# Side-chain replacements in a minibinder against ribonuclease VapC

The target was the bacterial ribonuclease VapC.

Target sequence: MKYLLDTNVLVDYLRKNVRINEDVLESGAGISILTQGELYYGAFKSKAPEVNLVLIDDMISEYGFPVIDIDDKAVLEYARVKANLEEKGKRLEDLDLLIAASALSIKLTLVTRNVKHFERIKGLKLLRV

Starting binder sequence: RRREIRRQFRDILREFLENGDEEEFTPNTGRFARAFSTLVNRYVRAPSSEERREIRREMQELLDEYRGEAPELRRRFREFVEDLEEND

The predicted pose of the binder on its target:
């Protein structure tokens, strides 16, 4: 497994039917459990939560995305990155930090539409879509 | 084939969410959609025509179970099952 898909990549797929790059899928792609949580949060804010949940679950099942838990290694990376950014007067939301730390902890490339958002994190590999 | 059937199912859900009657946006409609999604997943994984035919029958039974619920979504799912029958 080589890639971690960011939330907005999956939102674009679900809402705009924008296909996920085949080379990314063939090389192995997963999602953070936090990204799954963000998708579910979006469903519960919608007019039809239960139908949106089915759509989300169908996508995960079709692609067979591994859902990656937040473990002790990811938490350690999160703490290190957060402290480093704060020393430089920079801040990022904790959900984004945890997703990035997950990618760092297991050496995955984060696939995102917003490279500028994550480029401040030293050592994080990024693939812009 | 498998991808086309699943794509057709997702298109039904997406269009329902975008253009459907908001009065059908209920928890019971969600239970209906989830039960149907489970059958679609079994259908695309079925190893034989006999098993696919049995699953289509289960789909029809599910449509009957939800008669009077989510009539627009139910209609689209019924058309989906009819297409499966014609192409199998």
């Amino acid at each position: 497994m080589k890639y971690l898909l960011d939330t907005n990549v999956l939102v674009d797929y679900l809402r705009k039917n924008v296909r996920i790059n085949e080379d990314v899928l063939e090389s192995g792609a997963g999602i953070s459990i936090l990204t799954q949580g963000e998708l579910y949060y979006g469903a519960f804010k919608s007019k039809a939560p239960e139908v949106n949940l089915v759509l989300i679950d169908d996508m995960i099942s079709e692609y067979g995305f591994p859902v990656i838990d937040i473990d002790d290694k990811a938490v350690l990376e999160y703490a290190r990155v957060k402290a480093n950014l704060e020393e430089k007067g920079k801040r990022l939301e904790d959900l984004d930090l945890l997703i990035a730390a997950s990618a760092l902890s297991i050496k995955l490339t984060l696939v995102t539409r917003n490279v500028k958002h994550f480029e401040r994190i030293k050592g994080l590999k990024l693939l812009r879509v | 084939r498998r991808r086309e059937i699943r794509r057709q199912f997702r298109d039904i859900l997406r269009e329902f969410l975008e253009n459907g009657d908001e009065e059908e946006f209920t928890p019971n409609t969600g239970r209906f959609a989830r039960a149907f999604s489970t059958l679609v997943n079994r259908y695309v994984r079925a190893p034989s025509s006999e098993e696919r035919r049995e699953i289509r029958r289960e789909m029809q039974e599910l449509l009957d179970e939800y008669r009077g619920e989510a009539p627009e979504l139910r209609r689209r799912f019924r058309e989906f099952v009819e297409d499966l029958e014609e192409n199998d």

All structures and binding outcomes described here were computed predictions, and none was measured.

## Step 1. R6L/R10H/G30R

The first step applied R6L/R10H/G30R to the starting design. In binder helix 1, R6 formed a salt bridge with target D58, while R10 paired with target D58 and E62 and hydrogen-bonded to Y13. Binder G30, in helix 2, grazed target E50, V51 and V54.

In the model, the variant appeared worse at binding, and the starting design remained the running best. No reliable bound arrangement emerged. Removing arginines from beside an acidic patch was a plausible cause, although added bulk at position 30 may also have mattered.

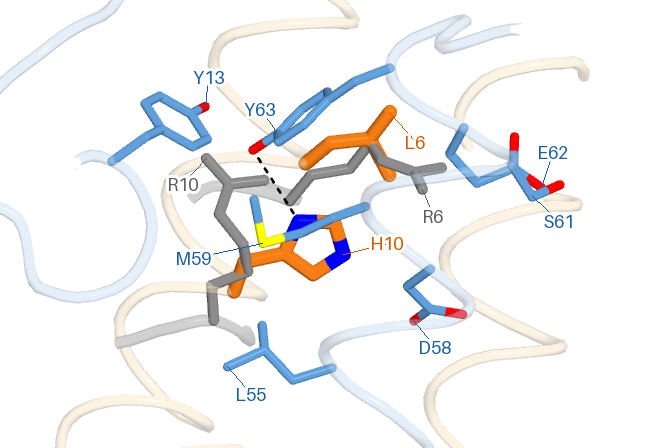
R10H and R6L near target Y13, D58 and E62, with old side chains in gray, new ones in orange and target residues in blue. Here and below, any dashes link polar atoms that lie close in one sampled model; only those that persist from model to model count as bonds in the text.

## Step 2. R6F/Q8N

R6F/Q8N altered helix 1. Besides its salt bridge, binder R6 hydrogen-bonded to the backbone of target D58 and lay against E62; binder Q8 had no lasting contact.

The interaction was predicted to strengthen, and the variant became the running best. F6 gave up the polar bonds but still rested on target E62, while N8 stayed out of contact. Binder F9 gained packing against target D58 as binder R10 shifted its packing from there to target Y13, and binder N41 hydrogen-bonded to target S61. The phenylalanine was the likelier contributor, suggesting that this position did not need a charge.

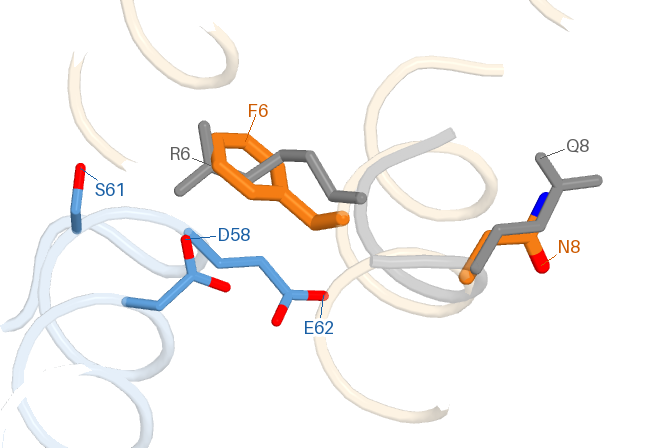
R6F and Q8N, shown with target D58, S61 and E62.

## Step 3. E18N/F25Y/A33F

E18N/F25Y/A33F spanned helix 1, the following loop and helix 2. Binder F25 lay against target K47 and A48, whereas binder E18 only brushed target R15, and binder A33 skimmed target V51 and V54.

Computed affinity worsened, and the replacements were dropped. Y25 hydrogen-bonded to the backbone of target E50, and F33 reached target V51. However, binder E22 lost its salt bridge to target K47, and binder L17 and R34 lost packing against target N52 and V54, respectively. The larger side chains may have made their contacts at the expense of existing ones.

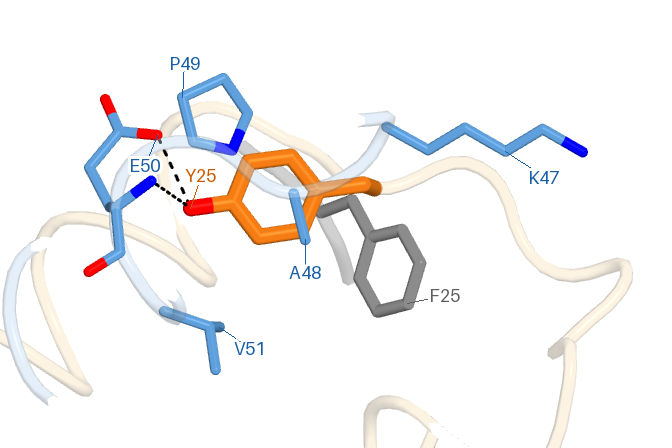
F25Y beside target K47, A48, P49, E50 and V51.

## Step 4. A33V/S37F

A33V/S37F enlarged two small residues a turn apart in helix 2. Binder A33 had only marginal contact with target V51 and V54, as did binder S37 with target V54 and D58.

The pair was expected to raise affinity greatly and was carried forward. V33 packed against target V51 and V54, and F37 covered V54, D57 and D58. Binder R3 and R7 also engaged target E62, although hydrogen bonds to target S61 were lost. Better burial of the target's valines probably explained the gain, but neither replacement was tested alone.

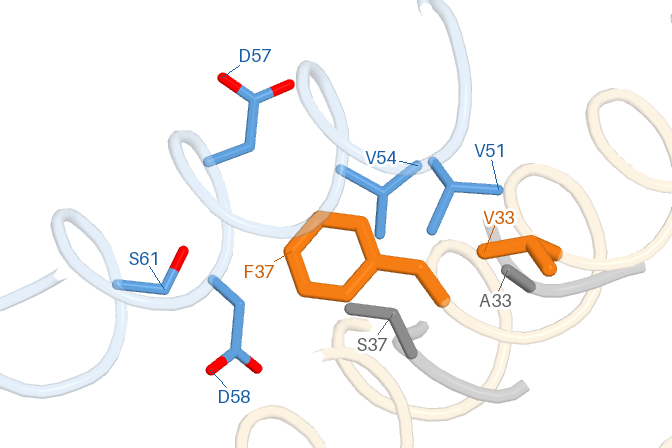
S37F and A33V with target V51, V54, D57 and D58.

## Step 5. L13V/G30K

L13V/G30K shortened a helix 1 leucine that contacted target V51, V54 and L55, and added a side chain where binder G30 grazed target E50.

The modelled variant appeared far worse at binding and was set aside. V13 retained only target L55, while K30 lay against target E50. Binder F16 and V33 both lost target V51. The shorter valine may have loosened the hydrophobic center, or the lysine may have held helix 2 away from it.

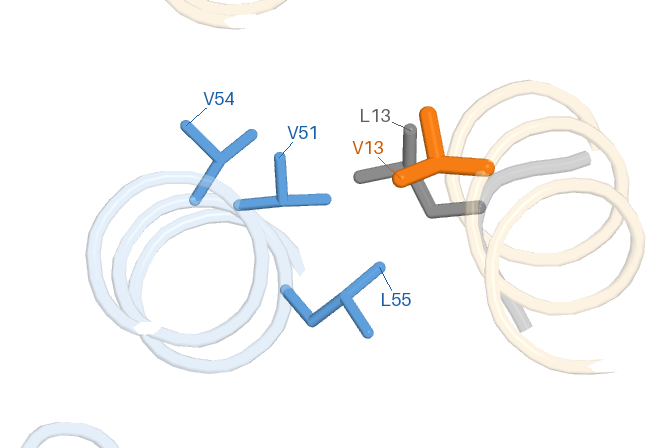
L13V opposite target V51, V54 and L55.

## Step 6. R14Q/E24D/R76K

In R14Q/E24D/R76K, only binder R14, in helix 1, was within reach of the target, lightly touching its L14, N17 and L55. Binder E24 in the loop and R76 in helix 4 had no persistent contacts.

With these replacements, binding was predicted to strengthen, and all three entered the running best. Q14 hydrogen-bonded to the backbone of target L14 and packed against L55. Because D24 and K76 remained out of contact, a better fit of the shorter, neutral glutamine was the simplest inference, though it was not isolated.

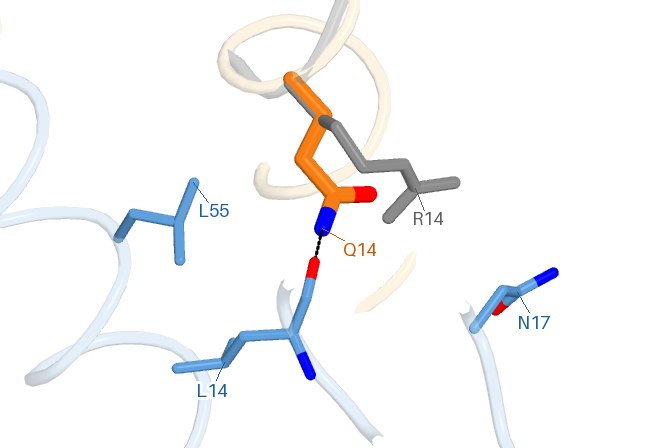
R14Q near target L14, N17 and L55.

## Step 7. F9D/F37I

F9D/F37I removed two aromatic rings. Binder F9, in helix 1, skimmed target V54 and D58, while binder F37 covered target V54, D57 and D58.

Predicted affinity fell sharply, and the running best was retained. The variant could not be placed on the target with confidence. Aspartate near target D58 would be expected to repel it, and isoleucine probably could not span the surface that the ring had covered.

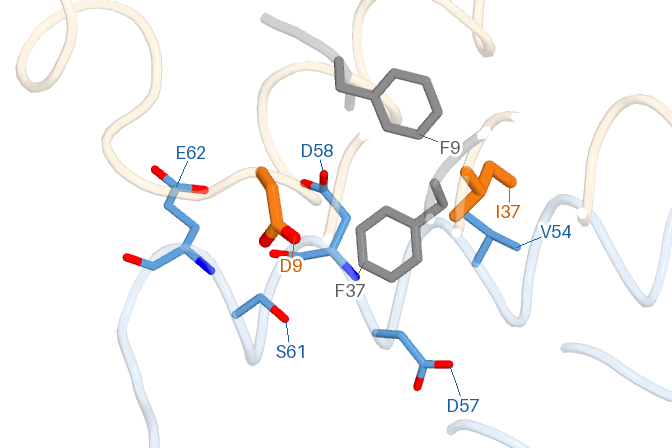
F37I and F9D, with the variant laid onto the earlier design's pose, near target V54, D57 and D58.

## Step 8. F6M/V33F/R34K

F6M/V33F/R34K changed both interface helices. Binder F6 rested on target D58, S61 and E62, and binder V33 on target V51 and V54. Binder R34 formed salt bridges with target E50 and D57.

The combination was expected to lower affinity greatly and was not kept. The predicted complex was too uncertain for contacts to be read. Phenylalanine at position 33 had also accompanied the decline in step 3, which suggested crowding, but the other replacements could have contributed.

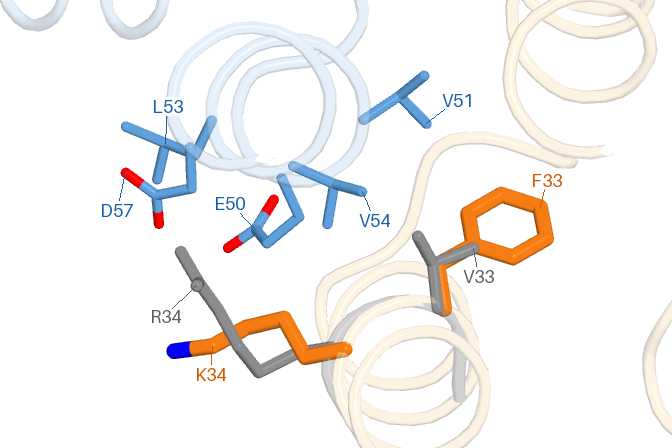
R34K and V33F with target E50, V51, V54 and D57.

## Step 9. A35S/Q60R/E86R

A35S/Q60R/E86R affected binder helices 2, 3 and 4, at positions with no steady contact with the target.

In the model, the binder appeared about as good at binding as before, and the running best did not change. The new side chains also stayed clear of the target, which probably explained why even a charge reversal was tolerated.

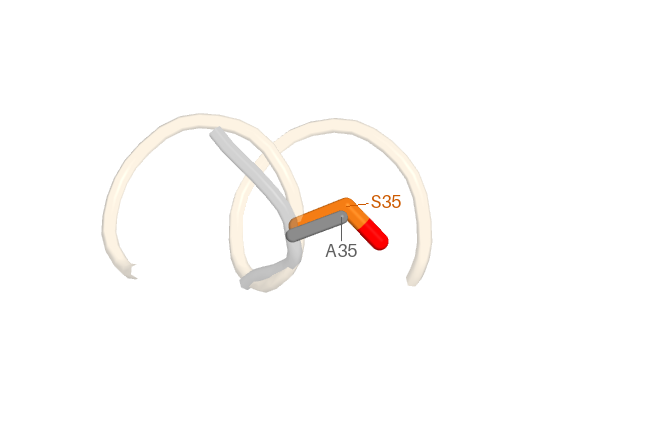
A35S, with no target residue close enough to be drawn.

## Step 10. Q14I/R34W

Q14I/R34W exchanged polar side chains for hydrophobic ones. Binder Q14 hydrogen-bonded to the backbone of target L14, and binder R34 lay across target V54 while pairing with E50 and D57.

The interaction was predicted to weaken markedly, so the variant was discarded. I14 scarcely reached the target, W34 kept only target V54, and binder V33 lost target V51. Greater hydrophobicity apparently could not compensate for the lost hydrogen bond and salt bridges.

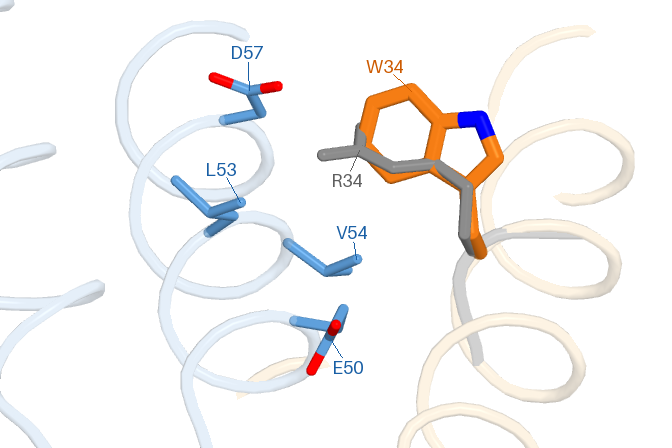
R34W beside target E50, L53, V54 and D57.

## Step 11. R7K/L17G

R7K/L17G modified helix 1, where binder R7 formed a salt bridge with target E62 and binder L17 packed against target V51 and N52.

Computed affinity was much poorer, and neither replacement was adopted. K7 only brushed target E62, and G17 made no stable contact. Binder V33 again lost target V51. Glycine probably left a gap over that valine and may have destabilized the helix, with the lost salt bridge a possible further cost.

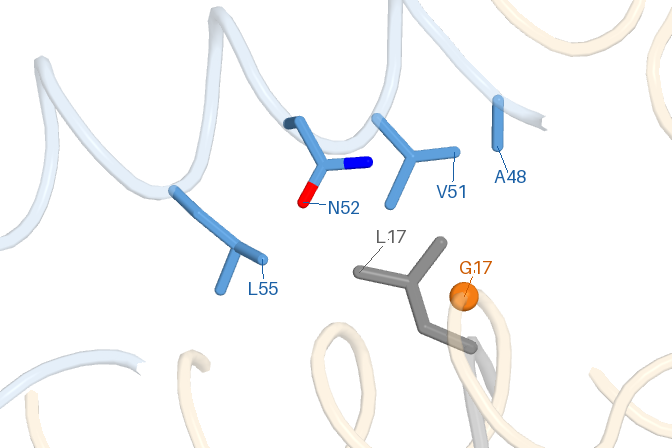
L17G near target A48, V51, N52 and L55.

## Step 12. R3E/R10E/F37I

R3E/R10E/F37I reversed two charges in helix 1 and removed the ring covering target V54, D57 and D58. Binder R3 lay against target E62 and Y63, while binder R10 engaged target Y13, L55, D58 and E62.

A large drop in affinity was expected, and the running best stood. No trustworthy binding mode was found. Repulsion between the new glutamates and the target's acidic patch was a likely cause, although F37I had also featured in the steep decline of step 7.

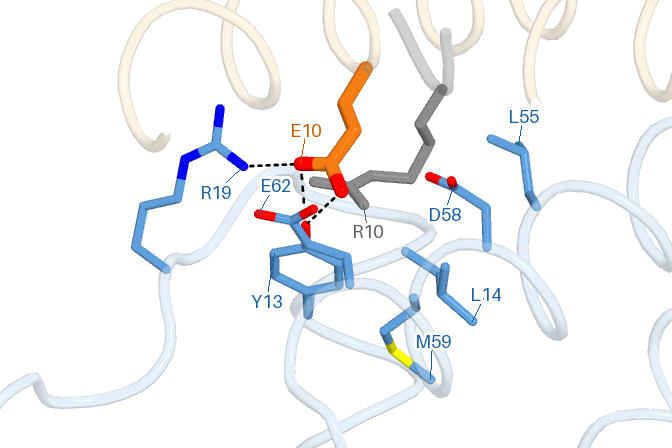
R10E among target Y13, L55, D58 and E62.

## Step 13. F6M/V33S

F6M/V33S replaced the binder ring lying on target D58, S61 and E62, and the binder valine that met target V51 and V54.

The modelled binder appeared far worse at binding, and the pair was rejected. Its placement was uncertain, so contacts offered no explanation. Small, polar serine would be a poor partner for the target's valines, and flexible methionine may not have reproduced the flat surface of phenylalanine.

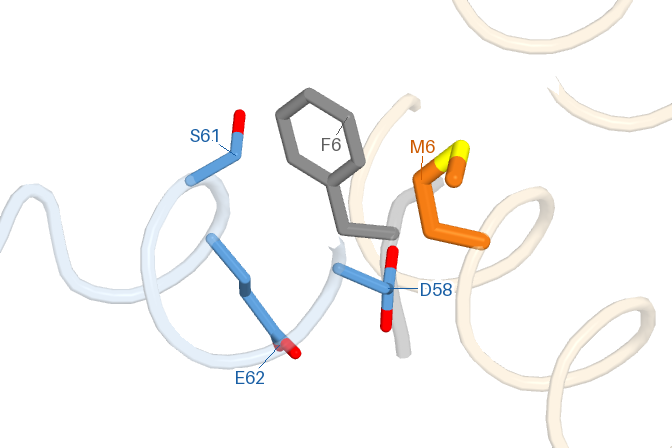
F6M beside target D58, S61 and E62.

## Step 14. F6Y/R10L/L13V

F6Y/R10L/L13V ran along one face of helix 1. Binder F6 contacted target D58, S61 and E62; binder R10 made polar bonds to target Y13, D58 and E62; and binder L13 sat on target V51, V54 and L55.

Binding was predicted to weaken greatly, leaving the running best in place. Y6 preserved the contacts of phenylalanine. L10 packed against target Y13, L55 and M59 but made no polar bonds. As in step 5, V13 reached only target L55, and binder F16 and V33 lost target V51. Positions 10 and 13 were therefore the likelier sources of the decline.

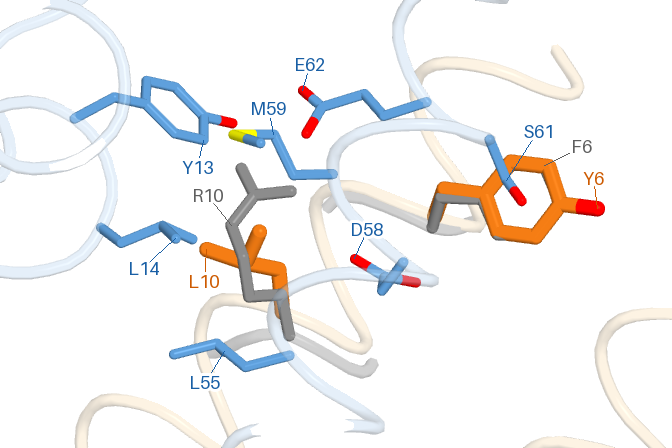
R10L and F6Y with target Y13, L55, D58, M59, S61 and E62.

## Step 15. R3Y/G30H

R3Y/G30H introduced rings where binder R3 lay against target E62 and Y63, and where binder G30 grazed target E50 and V51.

Predicted affinity worsened severely, and the variant was not retained. The model gave no dependable complex. Arginine, lysine and histidine at position 30 had each accompanied a decline, consistent with limited room there, although all came with other replacements.

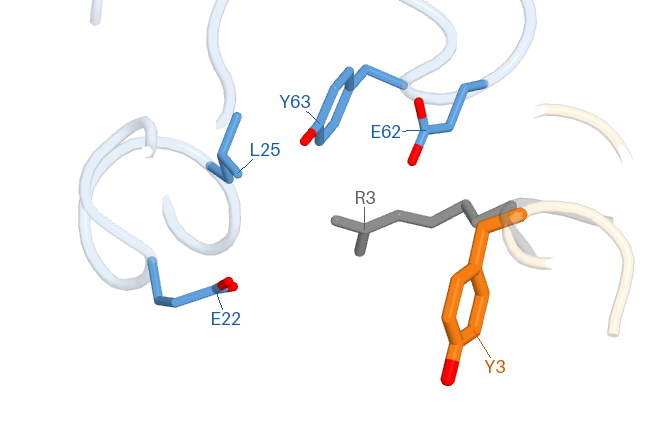
R3Y near target E22, L25, E62 and Y63.

## Step 16. V33I/F37Y

V33I/F37Y slightly enlarged two helix 2 residues. Binder V33 contacted target V51 and V54, and binder F37 covered target V54, D57 and D58.

The pair was expected to lower affinity greatly and was dropped. I33 kept only target V54, while Y37 gained a hydrogen bond to the backbone of target D58 but lost D57. Binder F6 also lost target D58 and S61. The fit was perhaps close enough that even small additions shifted the binder.

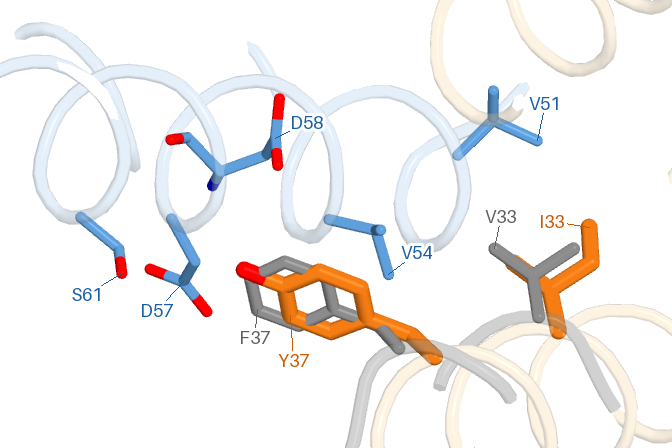
F37Y and V33I with target V51, V54, D57 and D58.

## The final design and what the target favored

The best design was that of step 6, which carried R6F/Q8N/R14Q/E24D/A33V/S37F/R76K. It was predicted to bind far better than the starting design, and its interface was modelled with confidence.

Final sequence: RRREIFRNFRDILQEFLENGDEEDFTPNTGRFVRAFFTLVNRYVRAPSSEERREIRREMQELLDEYRGEAPELRRKFREFVEDLEEND

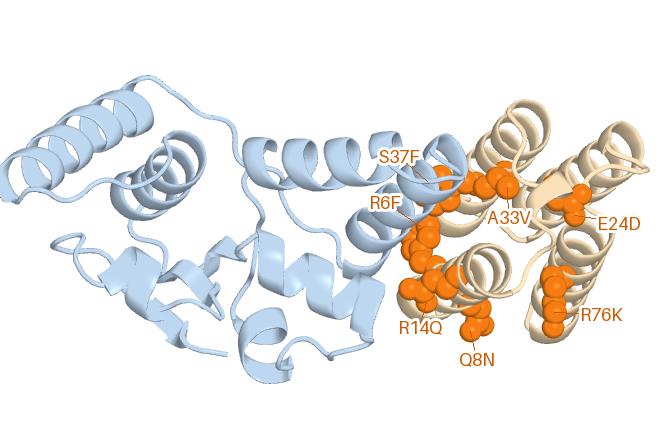
The whole final complex, with the target in pale blue, the binder in pale orange and side chains that differ from the start as orange spheres.

Because replacements came in groups, the preferences of single positions remained inferences. The predictions favored close hydrophobic cover of target V51, V54 and L55, supplied by binder L13, F16, L17, V33 and F37. Valine at position 33 together with phenylalanine at 37 gave the largest predicted gain.

Around this center, the predictions favored arginines facing acids: binder R10 at target D58 and E62, binder R3 and R7 near target E62, and binder R34 at target E50 and D57. Binder position 6 suited phenylalanine, and position 14 a glutamine able to bond to the target backbone. In the binder loop, E22 and F25 held target K47.

The predictions disfavored shortening binder L13 or L17, adding bulk at G30, departing from V33 and F37 even conservatively, removing the salt-bridging arginines at 7, 10 and 34, or placing acidic side chains opposite target D58 and E62.